The binder covers a face of the DUF2922 domain-containing protein where a strand runs beside a helical stretch bearing both hydrophobic and charged side chains. It is an antibody Fv whose residues are marked VH or VL; unmarked residues belong to the target, and numbering is sequential along each chain. All structures and mutation outcomes described here are computed predictions, not measurements.

Target sequence: MKEWKISFFNKDGVQDSMTISADTCPSIEEAATLVRSKLYPVAAELDEVNLPDTVASPVAKTLKSQHSVEITAITEVA

Starting design: VH: QITLKESGPTLVKPTQTLTLTCTFSGFSLAKNLTLDSWIRQPPGKALEWLASILSPTVKYYNPSLKSRLTVTKDTSKNQVVLTMTNMDPVDTATYYCARNLGLYFVYWGQGTLVTVSS VL: DIQMTQSPSSLSTSVGDRVTITCRASQDVRKFVAWYQQKPGKAPKLLIYDATSLQSGVASRFSGSGSGTDFTFTISSLQPEDVATYFCQQVDSDAHTFGQGTKLEIK

The two are predicted to dock like this:
């Protein structure tokens, strides 16, 4: 299991990061879901209220537009 | 609303492989990218997190147990499955599945007691 | 792994008393600590998340404080239905670890 560093700007415009374990590089949507889960557990509940539509807003887009958090890089930790 | 139910054997012999299934009702795993987890509790002892899964490629395992654990998610069956190899009497515990709210465990199954004895 | 050391391991006190349970992390976990209540034969219930935030539907007599390595869980006035085991948990690292638990009983 490799480790990956997800880099992002937080809501205050400050560079921050979190480390995750995954066999392959996580997608932007997976990374955004994990960052949201850590920073905004209540907002994750709203997204999990089963919105059965085939064009649901991507978690990454919502994270940026609603919380000003933007994923800037996903890099393997050596 | 949302409910989780663990299923699988309640008695396992040492060295056997345990497979537990968590079935979700009232929530679609196919439509939602969620973090879902397995936790166990030996009788009268502390909770121990085992594994969490977001997707087929993003999975987390307790480092002390990771060589024995496999977690998978079958969204077509609305199920999360835990496999634990080389069972030992010390693995006797109640096994819970949970759906995370954020990183915290909010929706829990009722638990299933698994006894490992020769 | 980040260890969570919880104290006391058990506590017996009276209805109406203030209850305080502490949890110490072996490393800085910032605010990423939860407190759970578990009644016999039942799954745990989340009470406090992010060290201080009350989960929806949880009575206001429960509270949490702390950051970094030292965390405190408080019941302001113990009620009979609060007899349970209480666990802290850190979620700052991937290896989500629990404290050993505090068994709370009424005298």
């Amino acid at each position: 299991m490799k480790e990956w560093k997800i880099s992002f700007f937080n809501k205050d415009g400050v560079q921050d990061s979190m480390t995750i374990s995954a066999d392959t590089c996580p997608s932007i949507e997976e990374a955004a879901t994990l960052v949201r889960s850590k920073l905004y557990p209540v907002a994750a509940e709203l997204d999990e209220v089963n919105l059965p539509d085939t064009v649901a807003s991507p978690v990454a887009k919502t994270l940026k537009s609603q919380h000003s958090v933007e994923i800037t890089a996903i890099t393997e930790v050596a | 609303q949302i409910t989780l139910k663990e299923s699988g054997p309640t008695l396992v012999k040492p060295t056997q492989t345990l497979t537990l299934t968590c079935t979700f009702s009232g929530f679609s795993l196919a439509k939602n990218l969620t973090l879902d987890s397995w936790i166990r509790q030996p009788p009268g002892k502390a909770l121990e997190w085992l594994a969490s899964i977001l997707s087929p490629t993003v999975k987390y395992y307790n480092p002390s147990l990771k060589s024995r654990l496999t977690v998978t998610k079958d969204t077509s069956k609305n199920q999360v499955v835990l496999t634990m190899t080389n069972m030992d009497p010390v693995d006797t515990a109640t096994y819970y599945c949970a759906r995370n709210l954020g990183l915290y465990f909010v929706y829990w199954g009722q638990g299933t007691l698994v006894t490992v004895s020769s | 792994d980040i260890q969570m050391t919880q104290s006391p391991s058990s506590l017996s006190t009276s209805v109406g008393d203030r209850v305080t349970i502490t949890c110490r992390a072996s490393q800085d976990v910032r605010k990423f600590v939860a407190w759970y209540q578990q009644k016999p034969g039942k799954a745990p219930k989340l009470l406090i998340y992010d060290a201080t935030s009350l989960q929806s539907g949880v009575a206001s007599r429960f509270s949490g404080s702390g950051s970094g390595t030292d965390f405190t869980f408080t019941i302001s006035s113990l009620q009979p239905e609060d007899v349970a085991t209480y666990f802290c948990q850190q979620v700052d690292s991937d290896a989500h670890t629990f404290g050993q638990g505090t068994k709370l009983e009424i005298k």

In round 1, upon VH Lys59Leu and VL Asp94Asn, the complex is predicted to form about as readily as with the starting design. VH Leu59 rests against Met1, which the lysine only grazes, while VL Asn94 gives up the aspartate's hydrogen bond to Ser21. These changes may offset each other, and neither is kept.

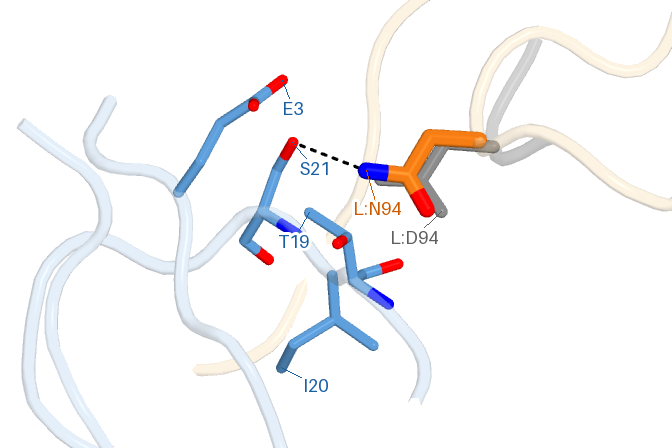
VL Asp94Asn near Glu3, Thr19, Ile20 and Ser21, with the old side chain gray, the new one orange and target residues blue. Throughout, dashed lines are the polar contacts of just the one model drawn; the text follows the consensus of the predictions, so the two can differ.

Round 2 pairs VH Asn32Leu with VH Val58Leu, and our model estimates that binding hardly changes. The binder shifts: VH Leu32 meets Leu46 and Leu51 in place of a faint contact with Glu48, and VH Leu58 trades Pro26 for Ala22 while staying against Glu30. The pair is set aside.

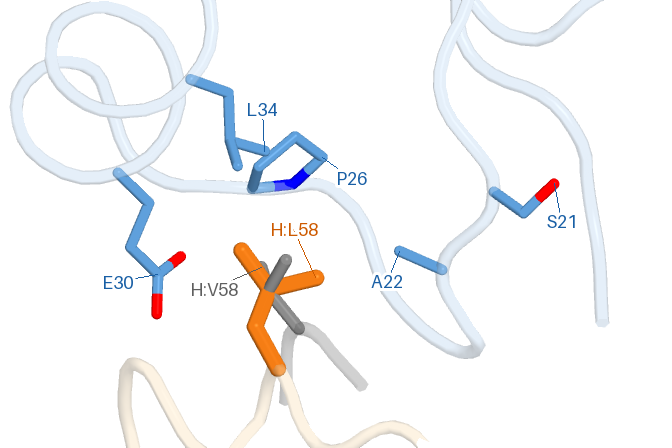
VH Val58Leu near Ala22, Pro26, Glu30 and Leu34.

The round 3 variant, VL Phe32Glu with VL Asp94Leu, is expected to bind on par with the starting design. VL Glu32 loses the ring's packing on Lys38 and forms no salt bridge, despite its complementary charge. VL Leu94 exchanges the Ser21 hydrogen bond for hydrophobic contact with Ile20. Neither is carried forward.

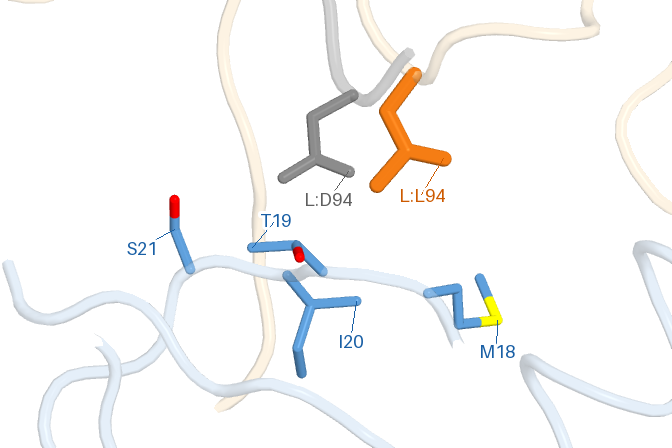
VL Asp94Leu beside the strand from Met18 to Ser21.

In round 4, the VH Val58Ile variant's predicted binding parallels that of the starting design. Isoleucine retains the contacts with Pro26 and Glu30 and also reaches Leu34, while VH Thr57 gains a hydrogen bond to Glu30. These additions bring no evident benefit, and valine stays.

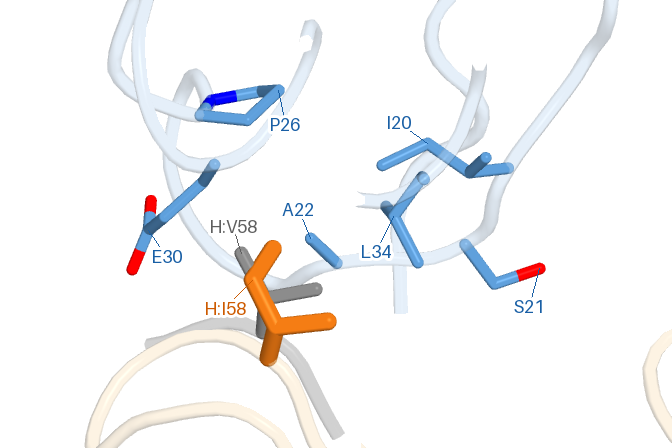
VH Val58Ile near Pro26, Glu30 and Leu34.

Compared with the starting design, the round 5 binder carrying VH Leu103Phe and VL Asp94Thr shows a large gain in predicted affinity. VH Phe103 keeps the leucine's contacts with Ser37 and Lys38 and extends to Met18 and Leu34, bridging strand and helix. VL Thr94 loses the Ser21 hydrogen bond and only brushes Thr19. Wider hydrophobic coverage is a plausible explanation, although neither mutation is tested alone. This becomes the best design so far.

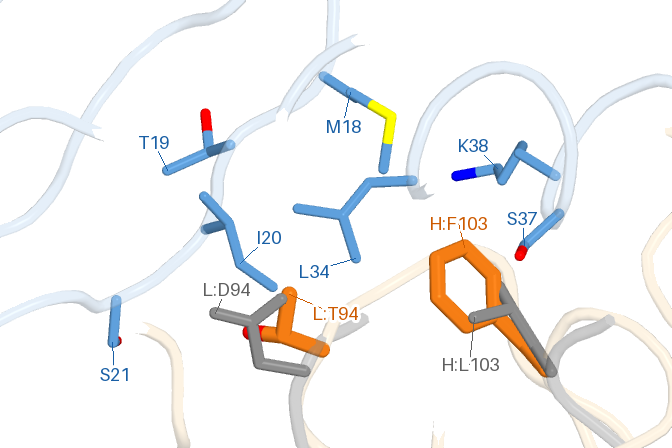
VH Leu103Phe and VL Asp94Thr with Met18, Thr19, Ser21, Leu34, Ser37 and Lys38.

In round 6, upon VH Val58Tyr and VH Tyr107Ile, the complex is predicted to form far less readily. Beforehand, VH Val58 lies against Pro26 and Glu30, and VH Tyr107 hydrogen-bonds to Glu45. The variant cannot be placed reliably on the target, so crowding by the new ring and loss of the hydroxyl near Glu45 remain conjectures. Both mutations are dropped.

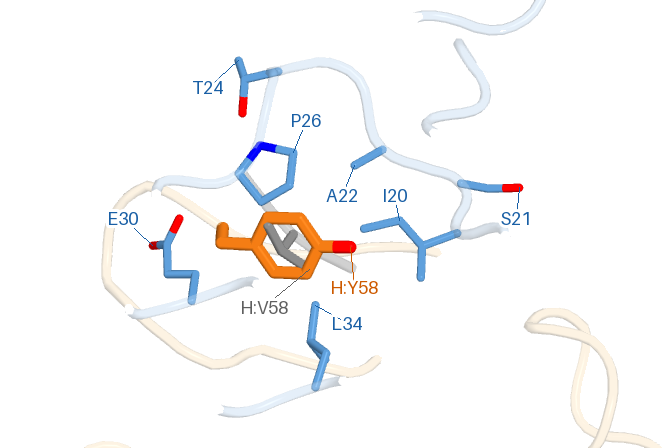
VH Val58Tyr with Pro26, Glu30 and Leu34.

Round 7 introduces VH Ser55Met, which our model estimates diminishes binding. The serine hydroxyl hydrogen-bonds to Glu30, whereas methionine makes only marginal contact. VH Thr57 gains a backbone hydrogen bond to Glu30 but loses its backbone pairing with Asp23. A small polar residue seems better suited beside this carboxylate, and serine is retained.

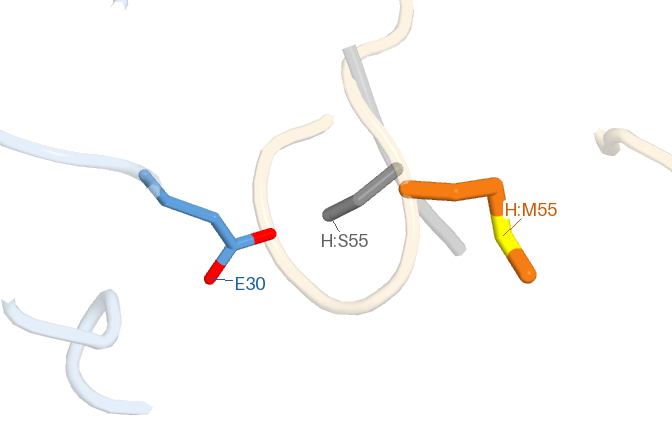
VH Ser55Met beside Glu30.

The VL Val91Tyr variant of round 8 is expected to bind much more weakly than the best design so far. Either side chain merely skims Lys38, so local contacts do not explain the result. Elsewhere, the VL Arg30 salt bridge to Asp16 disappears, as does packing of VH Phe103 on Ser37 and VH Leu54 on Thr33. The bulkier ring may disturb how the loops sit, and it is discarded.

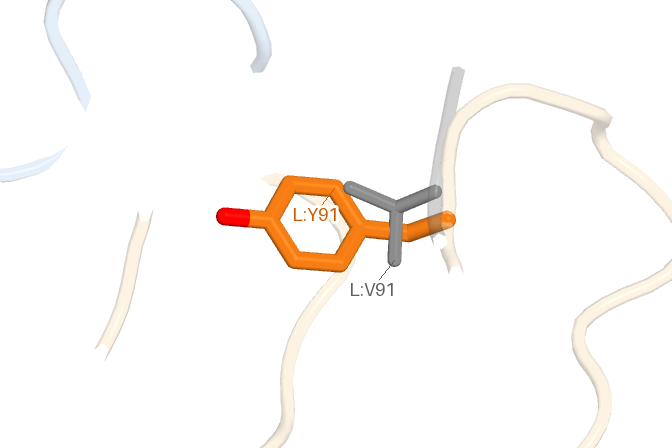
VL Val91Tyr, with no target residue close enough to be drawn.

In round 9, the variant with VH Asn32Thr and VH Phe105Pro outperforms the best design so far in predicted binding. VH Thr32 settles against Glu48, which the asparagine scarcely reaches, while neither residue at VH 105 holds a steady target contact. VH Lys59 and VH Tyr60 gain contacts with Ser21, though VH Tyr107 loses its hydrogen bond to Glu45. Direct packing, altered loop shape or both could be responsible. The two are carried forward.

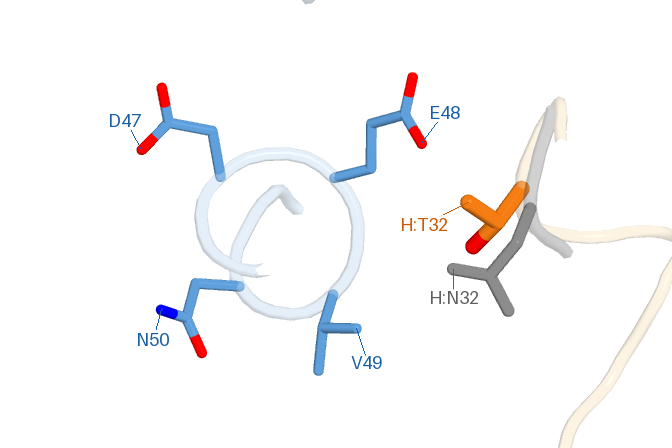
VH Asn32Thr near Asp47, Glu48, Val49 and Asn50.

Relative to that design, the round 10 binder carrying VL Asp50Gly shows a gain in computed affinity. The aspartate lightly touches Pro41, and glycine makes no lasting contact, but VL Arg30 acquires a hydrogen bond to the Ser17 backbone. The benefit may be indirect, through loop flexibility or less negative charge near an acidic target. Glycine is kept.

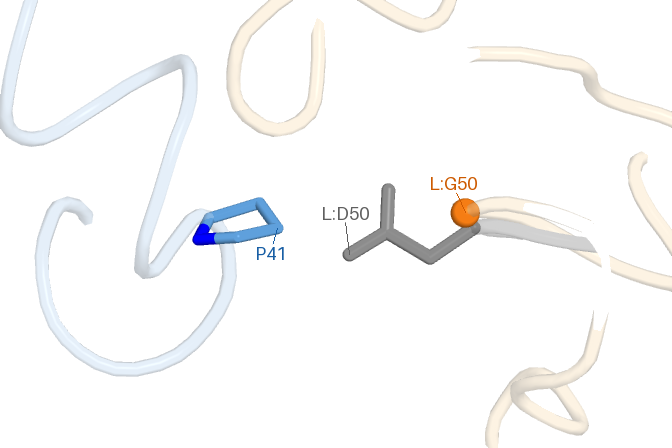
VL Asp50Gly near Pro41.

In round 11, upon VH Lys59Val, the modelled complex forms far less readily. By now VH Lys59 lies against Met1 and pairs its backbone with Ser21; valine barely reaches either, and the backbone bond between VH Thr57 and Asp23 also goes. Branching near the backbone may misalign this loop. Leucine was tolerated in round 1, but alongside another mutation and before the Ser21 pairing had formed. Lysine stays.

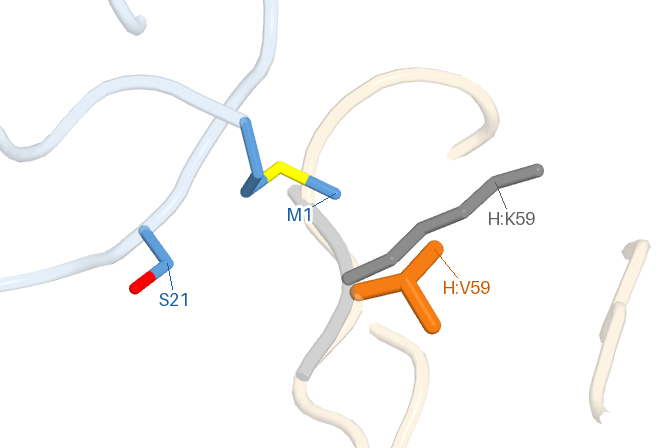
VH Lys59Val near Met1 and Ser21.

Round 12 combines VH Tyr60Lys and VH Phe103Trp, and our model estimates sharply diminished binding. VH Trp103 preserves the phenylalanine's contacts and adds a hydrogen bond to the Leu34 backbone. VH Lys60 holds Ile20 but releases Ser21, and backbone hydrogen bonds from VH Thr57 to Asp23 and VH Lys59 to Ser21 are lost. This suggests a loosened grip on the strand, though either mutation could contribute. Neither is kept.

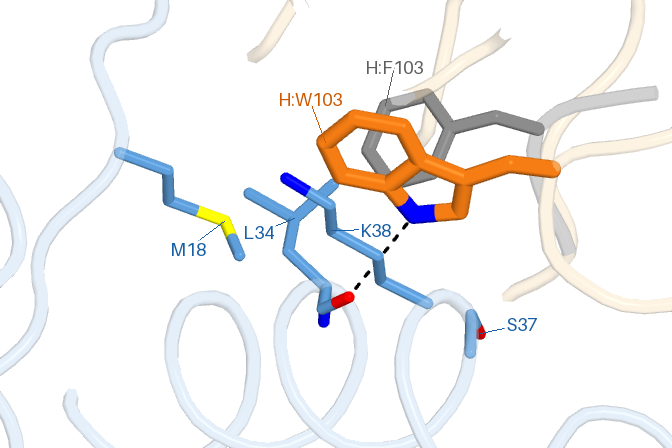
VH Phe103Trp with Met18, Leu34, Ser37 and Lys38.

The round 13 variant, VH Leu54Tyr with VH Thr57Gln, is expected to bind on par with the best design so far. VH Tyr54 adds Thr33 to the leucine's contacts with Glu30 and Leu34, while VH Phe103 loses Leu34. VH Gln57 maintains the Asp23 bond, which involves only backbone atoms. The pair is not adopted.

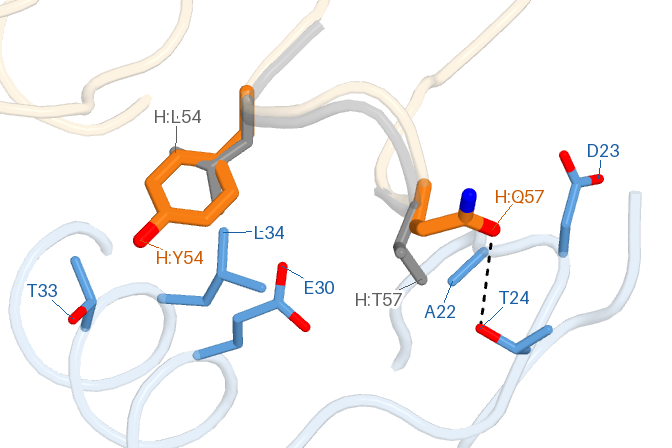
VH Leu54Tyr and VH Thr57Gln near Asp23, Glu30, Thr33 and Leu34.

In round 14, the VH Tyr60Phe variant underperforms the best design so far in predicted binding. Without its hydroxyl, the ring keeps Ile20 but trades Ser21 for Leu34, and the loop's backbone pairings with Ser21 and Asp23 both vanish. The hydroxyl may help position the loop along the strand, and tyrosine remains.

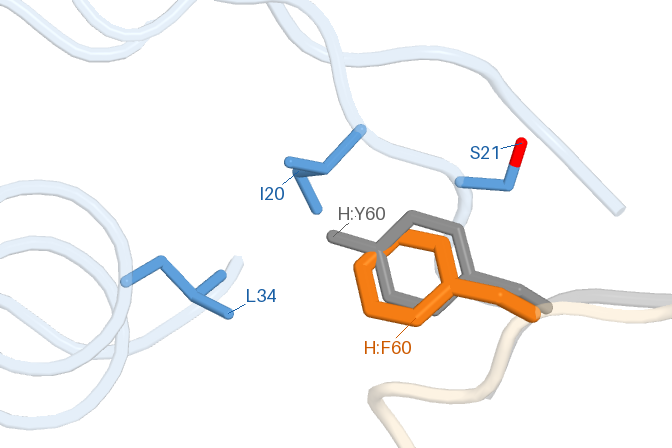
VH Tyr60Phe near Ile20, Ser21 and Leu34.

Compared with the best design so far, the round 15 binder carrying VH Val106Lys shows a gain in predicted affinity. Valine has no stable target contact, whereas lysine forms a salt bridge with Glu45, and VH Thr34 now meets Glu48. A long, positive side chain appears to suit this acidic stretch of helix, and it is kept.

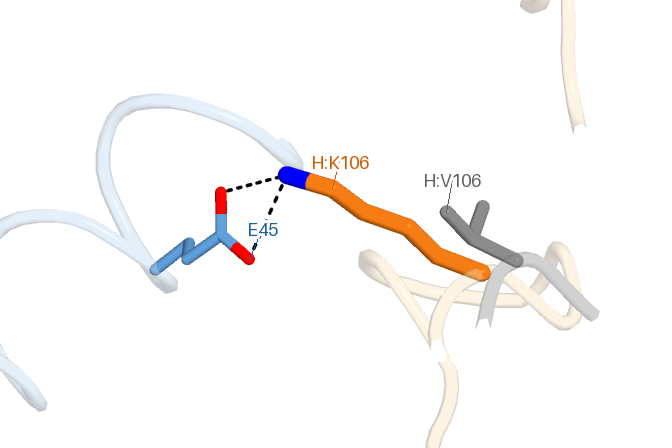
VH Val106Lys beside Glu45.

The best design overall carries VH Asn32Thr, Leu103Phe, Phe105Pro and Val106Lys, together with VL Asp50Gly and Asp94Thr. Its interface is confidently modelled, and its predicted binding is far better than that of the starting design.

Final design: VH: QITLKESGPTLVKPTQTLTLTCTFSGFSLAKTLTLDSWIRQPPGKALEWLASILSPTVKYYNPSLKSRLTVTKDTSKNQVVLTMTNMDPVDTATYYCARNLGFYPKYWGQGTLVTVSS VL: DIQMTQSPSSLSTSVGDRVTITCRASQDVRKFVAWYQQKPGKAPKLLIYGATSLQSGVASRFSGSGSGTDFTFTISSLQPEDVATYFCQQVDSTAHTFGQGTKLEIK

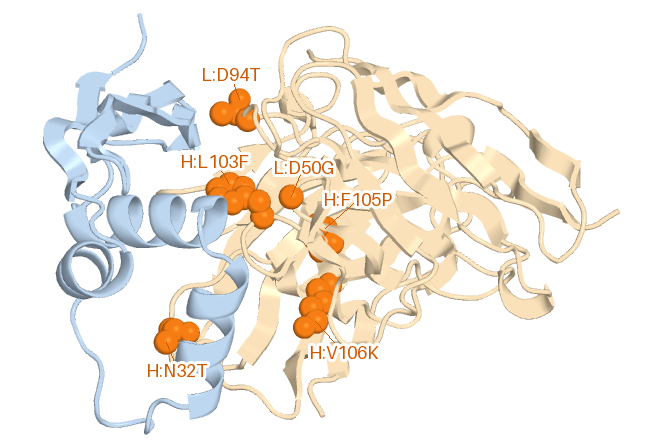
The final complex, with the target pale blue, the binder pale orange and side chains that differ from the start as orange spheres.

The predictions favor a binder that holds both strand and helices. At the center, phenylalanine at VH 103 spans Met18, Leu34, Ser37 and Lys38. Along the strand and adjoining loop, VH Lys59 and VH Tyr60 appear to support backbone pairing with Ser21 and Asp23. Acidic sites are best met by polar or positive partners: VH Ser55 for Glu30, VH Lys106 for Glu45, VH Arg99 for Glu48 and VL Arg30 for Asp16. Glycine is preferred to aspartate at VL 50, VH Thr32 and VH Pro105 are favored as a pair, and VH 58 tolerates aliphatic side chains. The predictions disfavor methionine at VH 55, valine at VH 59, phenylalanine at VH 60 and tyrosine at VL 91, as well as VH Tyr58 combined with VH Ile107, or VH Lys60 with VH Trp103.